# Fitting a helical minibinder to a winged helix-turn-helix protein

A binder for this winged helix-turn-helix domain-containing protein must cover exposed nonpolar and aromatic side chains while accommodating the charges among them. Burying hydrocarbon is generally favorable, but stripping water from a charged group is costly unless a partner compensates.

Target sequence: MSSKNTDEVFELAEMYAVLAARNPDVYTDVYTHWNNQAQKLEHKGWKKMSGKTQHDKIMQHLKKAGSITVREAMLEYSIQSLTKRIQELREMGHNIVSKVKFHPVTGQKYTRYSLS

Starting binder, 94 residues: SIEEAVEEVRKAYEVFEIVAAITLEEAREPETKRLIREVREEARRTYRALMRLYEKYRAGKPVPLSEEMIHLIFQLIVTDIADILEIRRRIKAQ

Modelled complex:
């Protein structure tokens, strides 16, 4: 008998979900904003990680979490081009599979990468 | 302010975790449970990444954090809420 508290939290969730429908391009906007902020920080000495360091972070994440998306790579590691880093890792011999996913509300496509 | 924007993300994330946990308990099919767990893990990592940036911001370190970035992270979290609600609608329609 959890209907009243359950109903209240789901009503609040519905209010939040209305906001999601107003931004169908959220992933593109996140990437654009990150790039703009990274440019602003370069004059303060912030530096992009080397490709080797990015490869190591991705592989460690894949081993621990099982998969990674562009959203996670950008936010957790400031990796701006996961797709290119994955291509390089495959060229080095790592077996990485891609699975295409779609958000059920926005329909926005994204790719989840895993070790095979 | 940055602090206020982070608090709005925290509130949305709290709601997300509650509804995701309930929806997971309601799901019966293994594939549906797996989908819910994937959305939860993505949202959890997104929220934790914000909190790591926020810790650096509070420490005075140079970090790419702004109100605009936090509002975009908020949009990611509410999108995850909408995903859970859609999954739940499909469960209840079975």
């Amino acid at each position: 008998m959890s209907s009243k508290n359950t109903d209240e939290v789901f009503e609040l969730a519905e209010m939040y979900a209305v906001l999601a429908a107003r931004n169908p391009d959220v992933y593109t906007d996140v990437y654009t904003h990150w790039n703009n902020q990274a440019q602003k920080l370069e004059h303060k000495g912030w530096k992009k990680m080397s490709g080797k360091t990015q490869h190591d972070k991705i592989m460690q994440h894949l081993k621990k979490a099982g998969s990674i998306t562009v959203r996670e790579a950008m936010l957790e590691y400031s990796i701006q081009s996961l797709t290119k880093r994955i291509q390089e890792l495959r060229e080095m011999g790592h077996n990485i599979v891609s699975k295409v996913k779609f958000h059920p509300v926005t329909g926005q496509k994204y790719t989840r990468y895993s070790l095979s | 302010s940055i602090e206020e924007a982070v608090e709005e993300v925290r509130k949305a994330y709290e709601v997300f975790e509650i509804v995701a946990a309930i929806t997971l308990e309601e799901a019966r099919e293994p594939e549906t449970k797996r989908l819910i767990r994937e959305v939860r893990e993505e949202a959890r990592r997104t929220y934790r990444a914000l909190m790591r940036l926020y810790e650096k911001y509070r420490a005075g370190k140079p970090v790419p954090l702004s109100e605009e970035m936090i509002h975009l992270i908020f949009q990611l979290i509410v999108t995850d809420i909408a995903d859970i609600l859609e999954i739940r609608r499909r469960i209840k329609a079975q």

All structures and binding outcomes described here were computed, not measured.

The binder's first and third helices lay against the target's helical surface from Val9 to Ala20, while its second and third flanked target Arg71. Each mutant of the binder was compared with the parent sequence, the best design up to that point.

## K11L + V19F

In the binder's first helix, Lys11 grazed target Tyr16, while Val19 rested against Val9, Phe10 and Ala13. The mutant ranked worse and could not be placed reliably. Phenylalanine may have been too bulky for valine's space, though the lysine mutation could also have contributed.

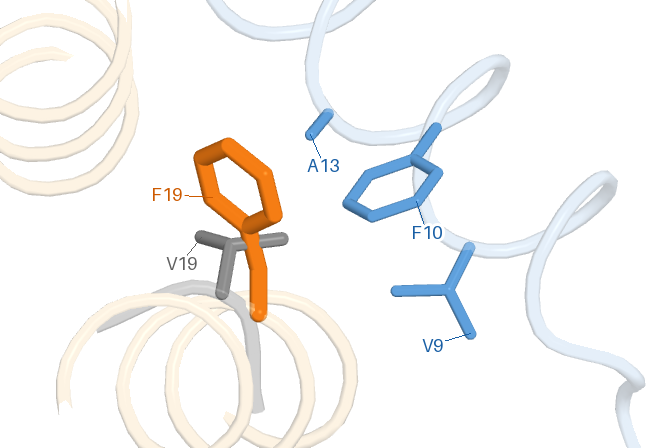
V19F beside target Val9, Phe10 and Ala13, with the old side chain gray, the new one orange and target residues blue. Here and below, any dashes link polar atoms that lie close in one sampled model; the discussion ignores those that don't recur across predictions.

## I18V + I81M

Ile18 touched target Val9, and Ile81, in the third helix, touched Ala13 and Tyr16. The ranking stayed about the same. Both replacements kept those partners, suggesting room for modest changes in nonpolar shape.

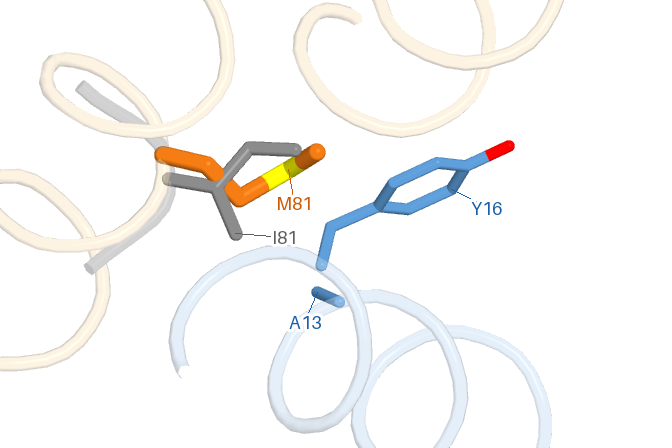
I81M with target Ala13 and Tyr16.

## T46M + E86H

Thr46, in the second helix, hydrogen-bonded to target Arg71 and touched Leu75; Glu86 only brushed Pro104 and Val105. This mutant ranked level with the parent sequence. Met46 kept both neighbors without the hydrogen bond, His86 had no consistent partner, and binder Asp80 lost its salt bridge to Arg71. These polar contacts appeared dispensable here.

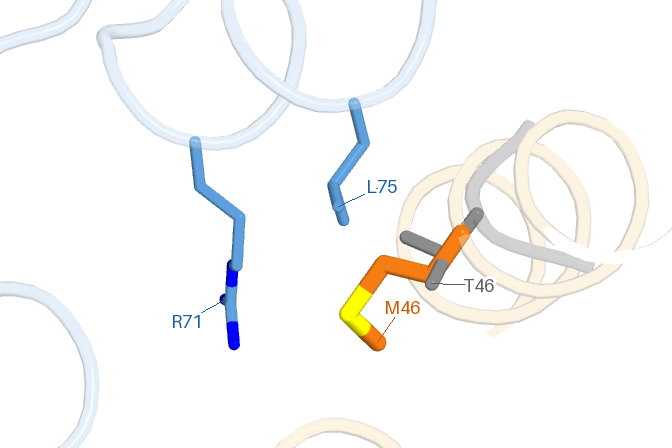
T46M with target Arg71 and Leu75.

## E68V + V78L

In the third helix, Glu68 lay against target His33, and Val78 nestled among Tyr16, Leu19 and Ala20. The pair ranked far worse, leaving the binding geometry uncertain. Leucine's extra carbon might have crowded a close fit, but the loss of Glu68 was not tested separately.

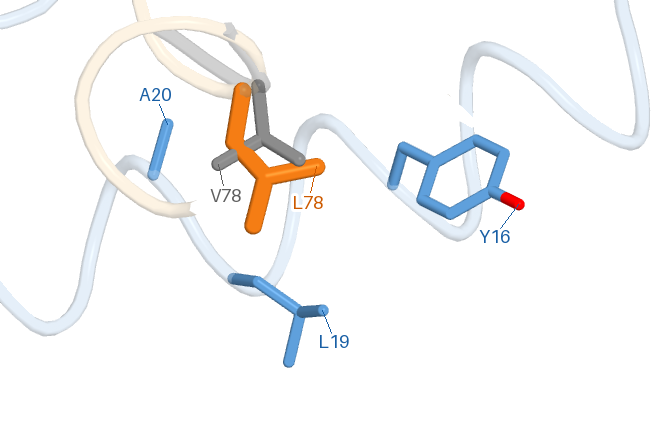
V78L, superimposed on the parent's pose, with target Tyr16, Leu19 and Ala20.

## R45K

Arg45, in the second helix, hydrogen-bonded to target His61 and contacted Glu72. Lysine left the ranking essentially unchanged. It gave up His61 but formed a salt bridge with Glu72, so either positive side chain seemed to suit this acidic neighbor.

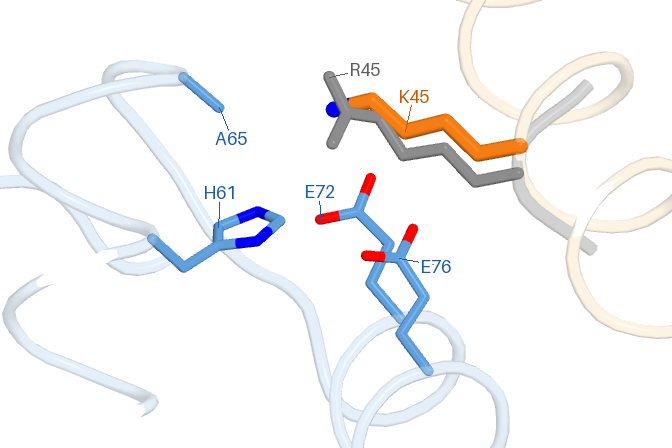
R45K with target His61, Ala65, Glu72 and Glu76.

## A82V + L85A

Late in the third helix, Ala82 met target Ala17 and Val105, while Leu85 covered Phe10, Ala13 and Glu14. The mutant ranked far worse, and no dependable complex emerged. Crowding at 82, lost nonpolar coverage at 85, or both could have been responsible.

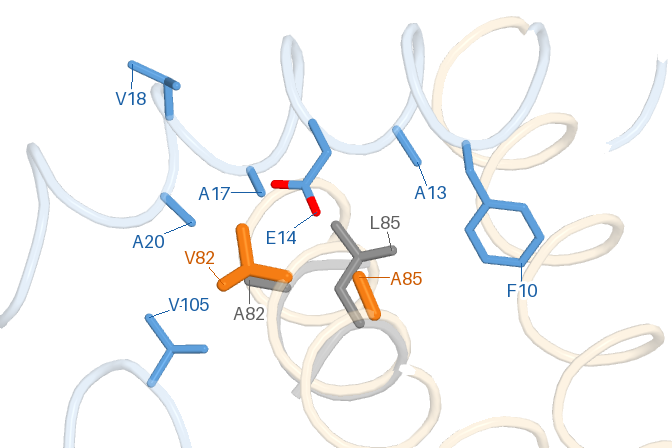
A82V + L85A, superimposed on the parent's pose, near target Phe10, Ala13, Glu14, Ala17 and Val105.

## E42D

Glu42, in the second helix, formed salt bridges with target Arg71 and Arg112. Shortening it made little difference to the ranking. Aspartate still reached Arg71, suggesting that this parent could spare the link from 42 to Arg112.

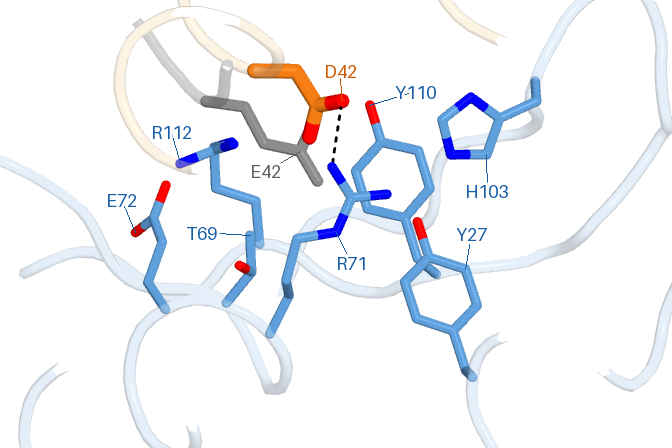
E42D near target Thr69, Arg71, Glu72 and Arg112.

## L76T + I81W

Leu76, midway along the third helix, contacted target Val26, Tyr27 and Arg71; Ile81 touched Ala13 and Tyr16. Together the mutations ranked worse, with no trustworthy placement. Threonine offered less nonpolar surface, while tryptophan may have exceeded a space that had accepted methionine.

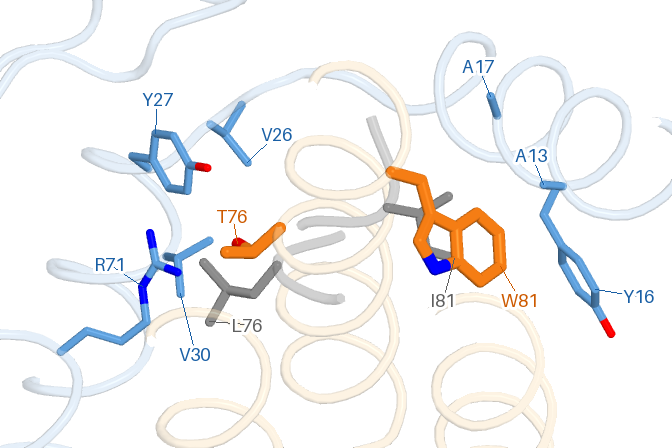
L76T + I81W near target Ala13, Tyr16, Val26, Tyr27 and Arg71.

## I77W

Ile77, also in the third helix, had no persistent target contact. The mutant ranked much like its parent. Tryptophan only skimmed target Arg71, so its large ring probably buried little additional target surface.

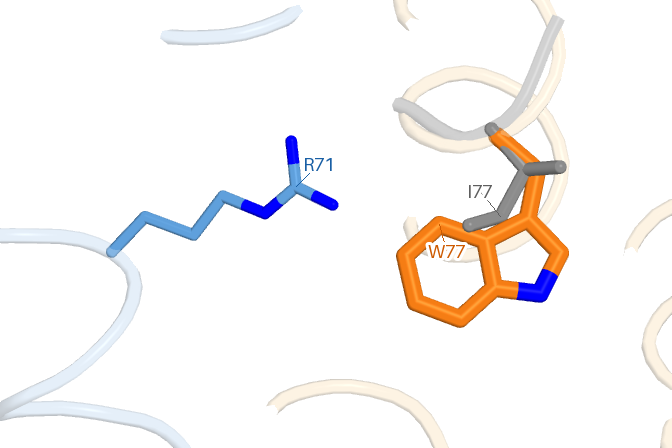
I77W with target Arg71.

## M69I + H71Y

Early in the third helix, Met69 touched target Trp34, while His71 had no regular partner. The mutant ranked better and became the parent sequence. Ile69 contacted both His33 and Trp34, whereas Tyr71 still lacked a stable contact. A branched side chain fitting against these rings was a plausible explanation, although an indirect effect of tyrosine remained possible.

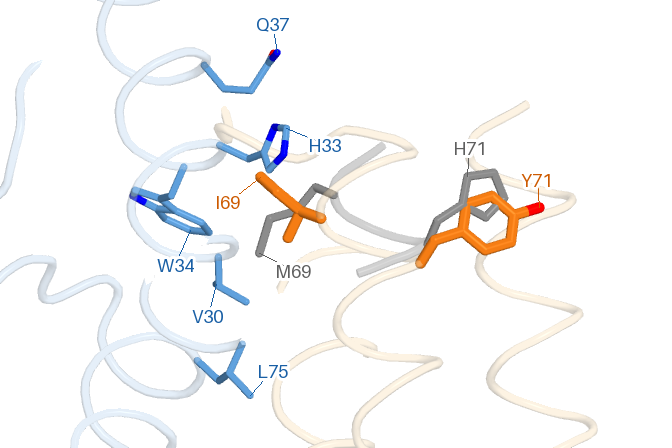
M69I + H71Y near target Val30, His33, Trp34, Gln37 and Leu75.

## Q75V

Gln75, in the third helix, hydrogen-bonded to the target backbone at Leu19 and Ala21. With valine, the ranking held roughly steady. Val75 touched Asn23 and Val26, and binder Tyr71 gained a hydrogen bond to Asn23, perhaps offsetting the lost bonds.

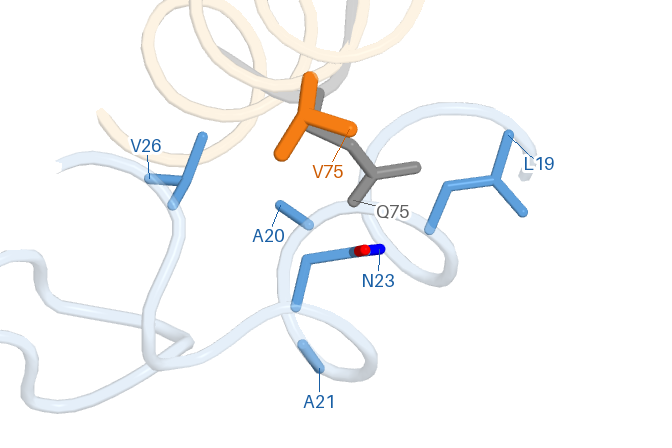
Q75V with target Leu19, Ala20, Ala21, Asn23 and Val26.

## R89I

Arg89, near the end of the third helix, formed a salt bridge with target Glu14. This single mutation ranked far worse, and the binder's position became uncertain. Isoleucine could not pair with a carboxylate, suggesting that the positive charge helped to orient this parent.

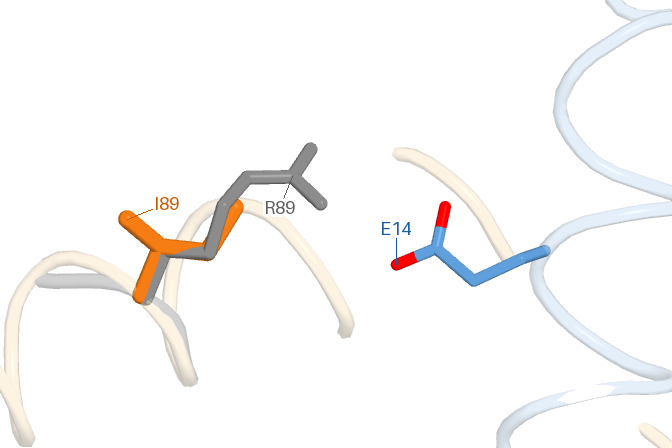
R89I, superimposed on the parent's pose, with target Glu14.

## P64F + L85R

Pro64, in the loop before the third helix, sat among target Trp34, Gln37, Ala38, Leu41 and Trp46. Leu85 covered Phe10, Ala13 and Glu14. The result ranked far worse, without a convincing docked structure. Phenylalanine may have distorted the loop, or arginine may have suited the largely nonpolar patch poorly despite nearby Glu14.

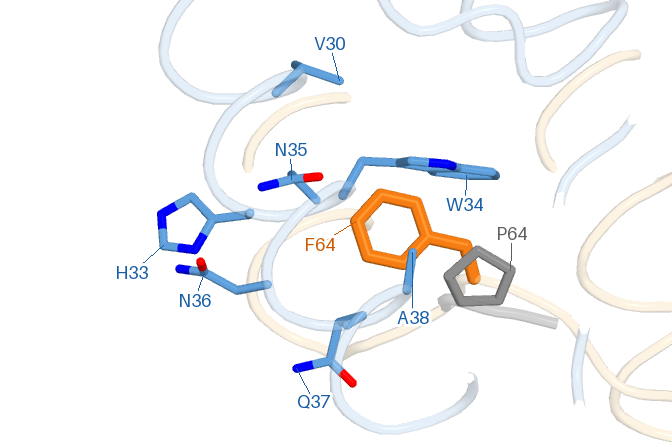
P64F, superimposed on the parent's pose, near target His33, Trp34, Gln37 and Ala38.

## D83H

Asp83, in the third helix, touched target Val105 in the current parent. Histidine ranked far better, and this mutant became the parent sequence. His83 lay against target His103 and Pro104, where a largely neutral ring was probably easier to bury than a carboxylate. Elsewhere, binder Glu38 gained a salt bridge to Arg112, while Glu42 exchanged its Arg71 bridge for a hydrogen bond to Thr69, so the benefit may have extended beyond the mutated site.

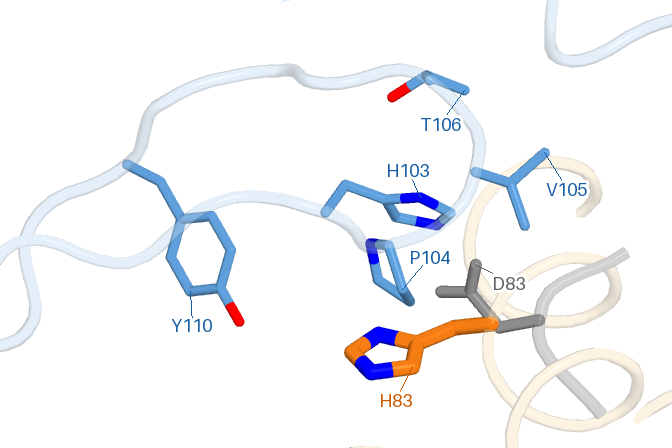
D83H with target His103, Pro104, Val105, Thr106 and Tyr110.

## E42D + L53R

Glu42 now bonded to target Thr69 and Arg112 but lay near the like charge of Glu72. Leu53, further along the second helix, touched Trp34. The combination ranked far worse. Arg53 retained Trp34 and added hydrogen bonds to Ser78 and the backbone of Met74 and Leu75. Asp42 paired with Arg71 and remained near Glu72, while both it and binder Glu38 lost Arg112. That loss, or the cost of burying arginine, may have outweighed the new bonds.

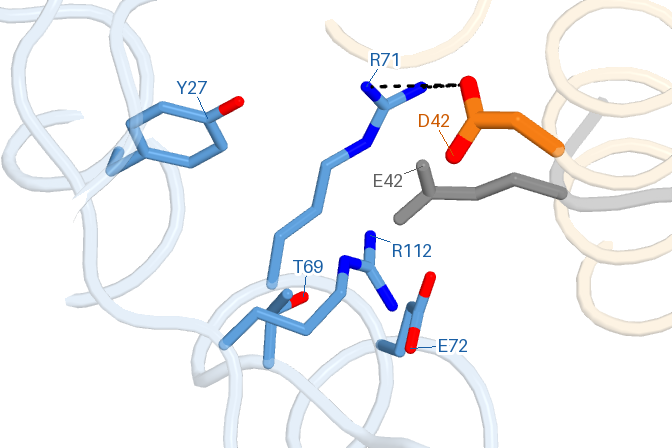
E42D with target Tyr27, Thr69, Arg71, Glu72 and Arg112.

## E38K + L76R

Glu38, in the second helix, bridged target Lys101 and Arg112, while Leu76 contacted Val26, Tyr27 and Arg71. The mutant ranked far worse, and its binding mode was unresolved. Both mutations put positive charge near positive target residues, making repulsion a likely cause.

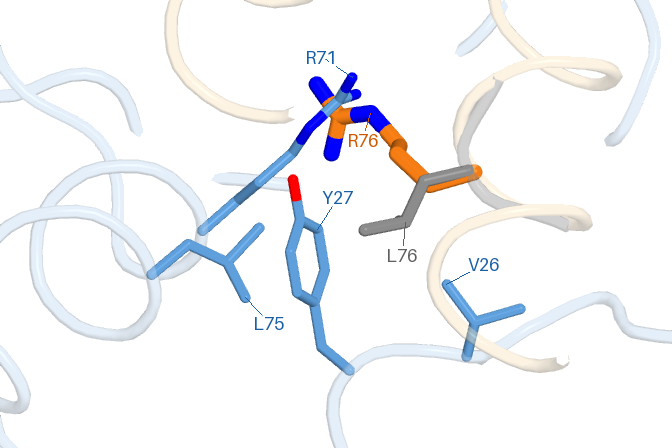
L76R, superimposed on the parent's pose, with target Val26, Tyr27, Arg71 and Leu75.

## E42D + L76M

The parent's Glu42 linked target Thr69 and Arg112, and its Leu76 spanned Val26, Tyr27 and Arg71. This pairing ranked far worse. Met76 touched Val26 and Val30 but left Tyr27 and Arg71. Asp42 again paired with Arg71, and binder Glu38 lost its bridges to Lys101 and Arg112. E42D had been harmless in the starting design, so either the newer parent depended more on this charged network or methionine fitted poorly.

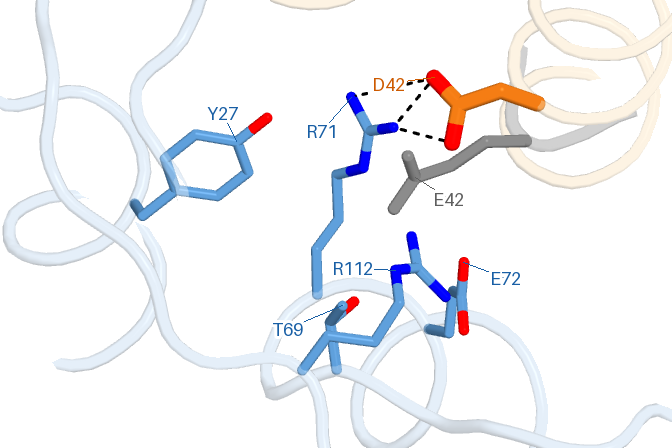
E42D near target Tyr27, Thr69, Arg71, Glu72 and Arg112.

## E42I + Q75M

Glu42 lay against target Thr69, Arg71 and the similarly charged Glu72, while bridging to Arg112. Gln75 now touched Asn23 and Val26. The mutant ranked better and replaced the parent sequence. Ile42 kept contact with Thr69, Arg71 and Glu72 without carrying a charge, and Met75 reached Leu19 and Val26. Binder Glu38 retained its bridges, and Arg45 gained one to Glu72. Relief of repulsion with the neighboring network intact, better nonpolar packing at 75, or both could have explained the gain.

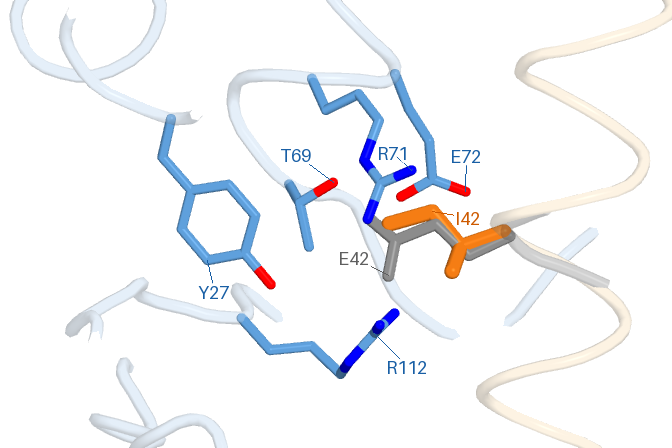
E42I with target Tyr27, Thr69, Arg71, Glu72 and Arg112.

## The resulting design

The best design carried E42I + M69I + H71Y + Q75M + D83H. It ranked far better than the starting binder, and its interface was predicted with confidence.

Final sequence: SIEEAVEEVRKAYEVFEIVAAITLEEAREPETKRLIREVREIARRTYRALMRLYEKYRAGKPVPLSEEIIYLIFMLIVTDIAHILEIRRRIKAQ

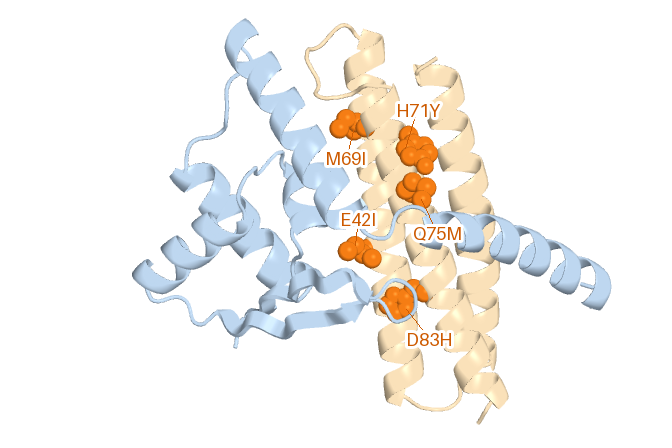
The whole final complex, with the target pale blue, the binder pale orange and side chains that differ from the start shown as orange spheres.

## What the target wants from a binder

The predictions favored closely fitted nonpolar side chains along the target's helices. Binder Val15, Val19, Val78, Ile81, Ala82 and Leu85 covered the stretch from Val9 to Ala20, Leu76 met Val26 and Tyr27, and Pro64 and Ile69 flanked Trp34. Modest changes at 18 and 81 were tolerated. Mutants with added bulk at 19, 64, 78 or 82, tryptophan at 81, or replacements for Leu76 or Leu85 all ranked lower, although each carried a second mutation that could have shared the blame.

The clearest predicted gain came from histidine in place of aspartate at 83, against target His103 and Pro104. Isoleucine at 42 with methionine at 75, and isoleucine at 69 with tyrosine at 71, were favored as pairs.

Charges fitted the models where they had complementary partners: glutamate at binder position 38 facing Lys101 and Arg112, and arginine or lysine at 45 facing Glu72. The predictions also favored keeping Arg89, although its bridge to Glu14 was not evident in the final model. They argued against crowding the nonpolar contacts, directing positive charge at the target's basic residues, or adding hydrogen bonds at the expense of the network around Arg112.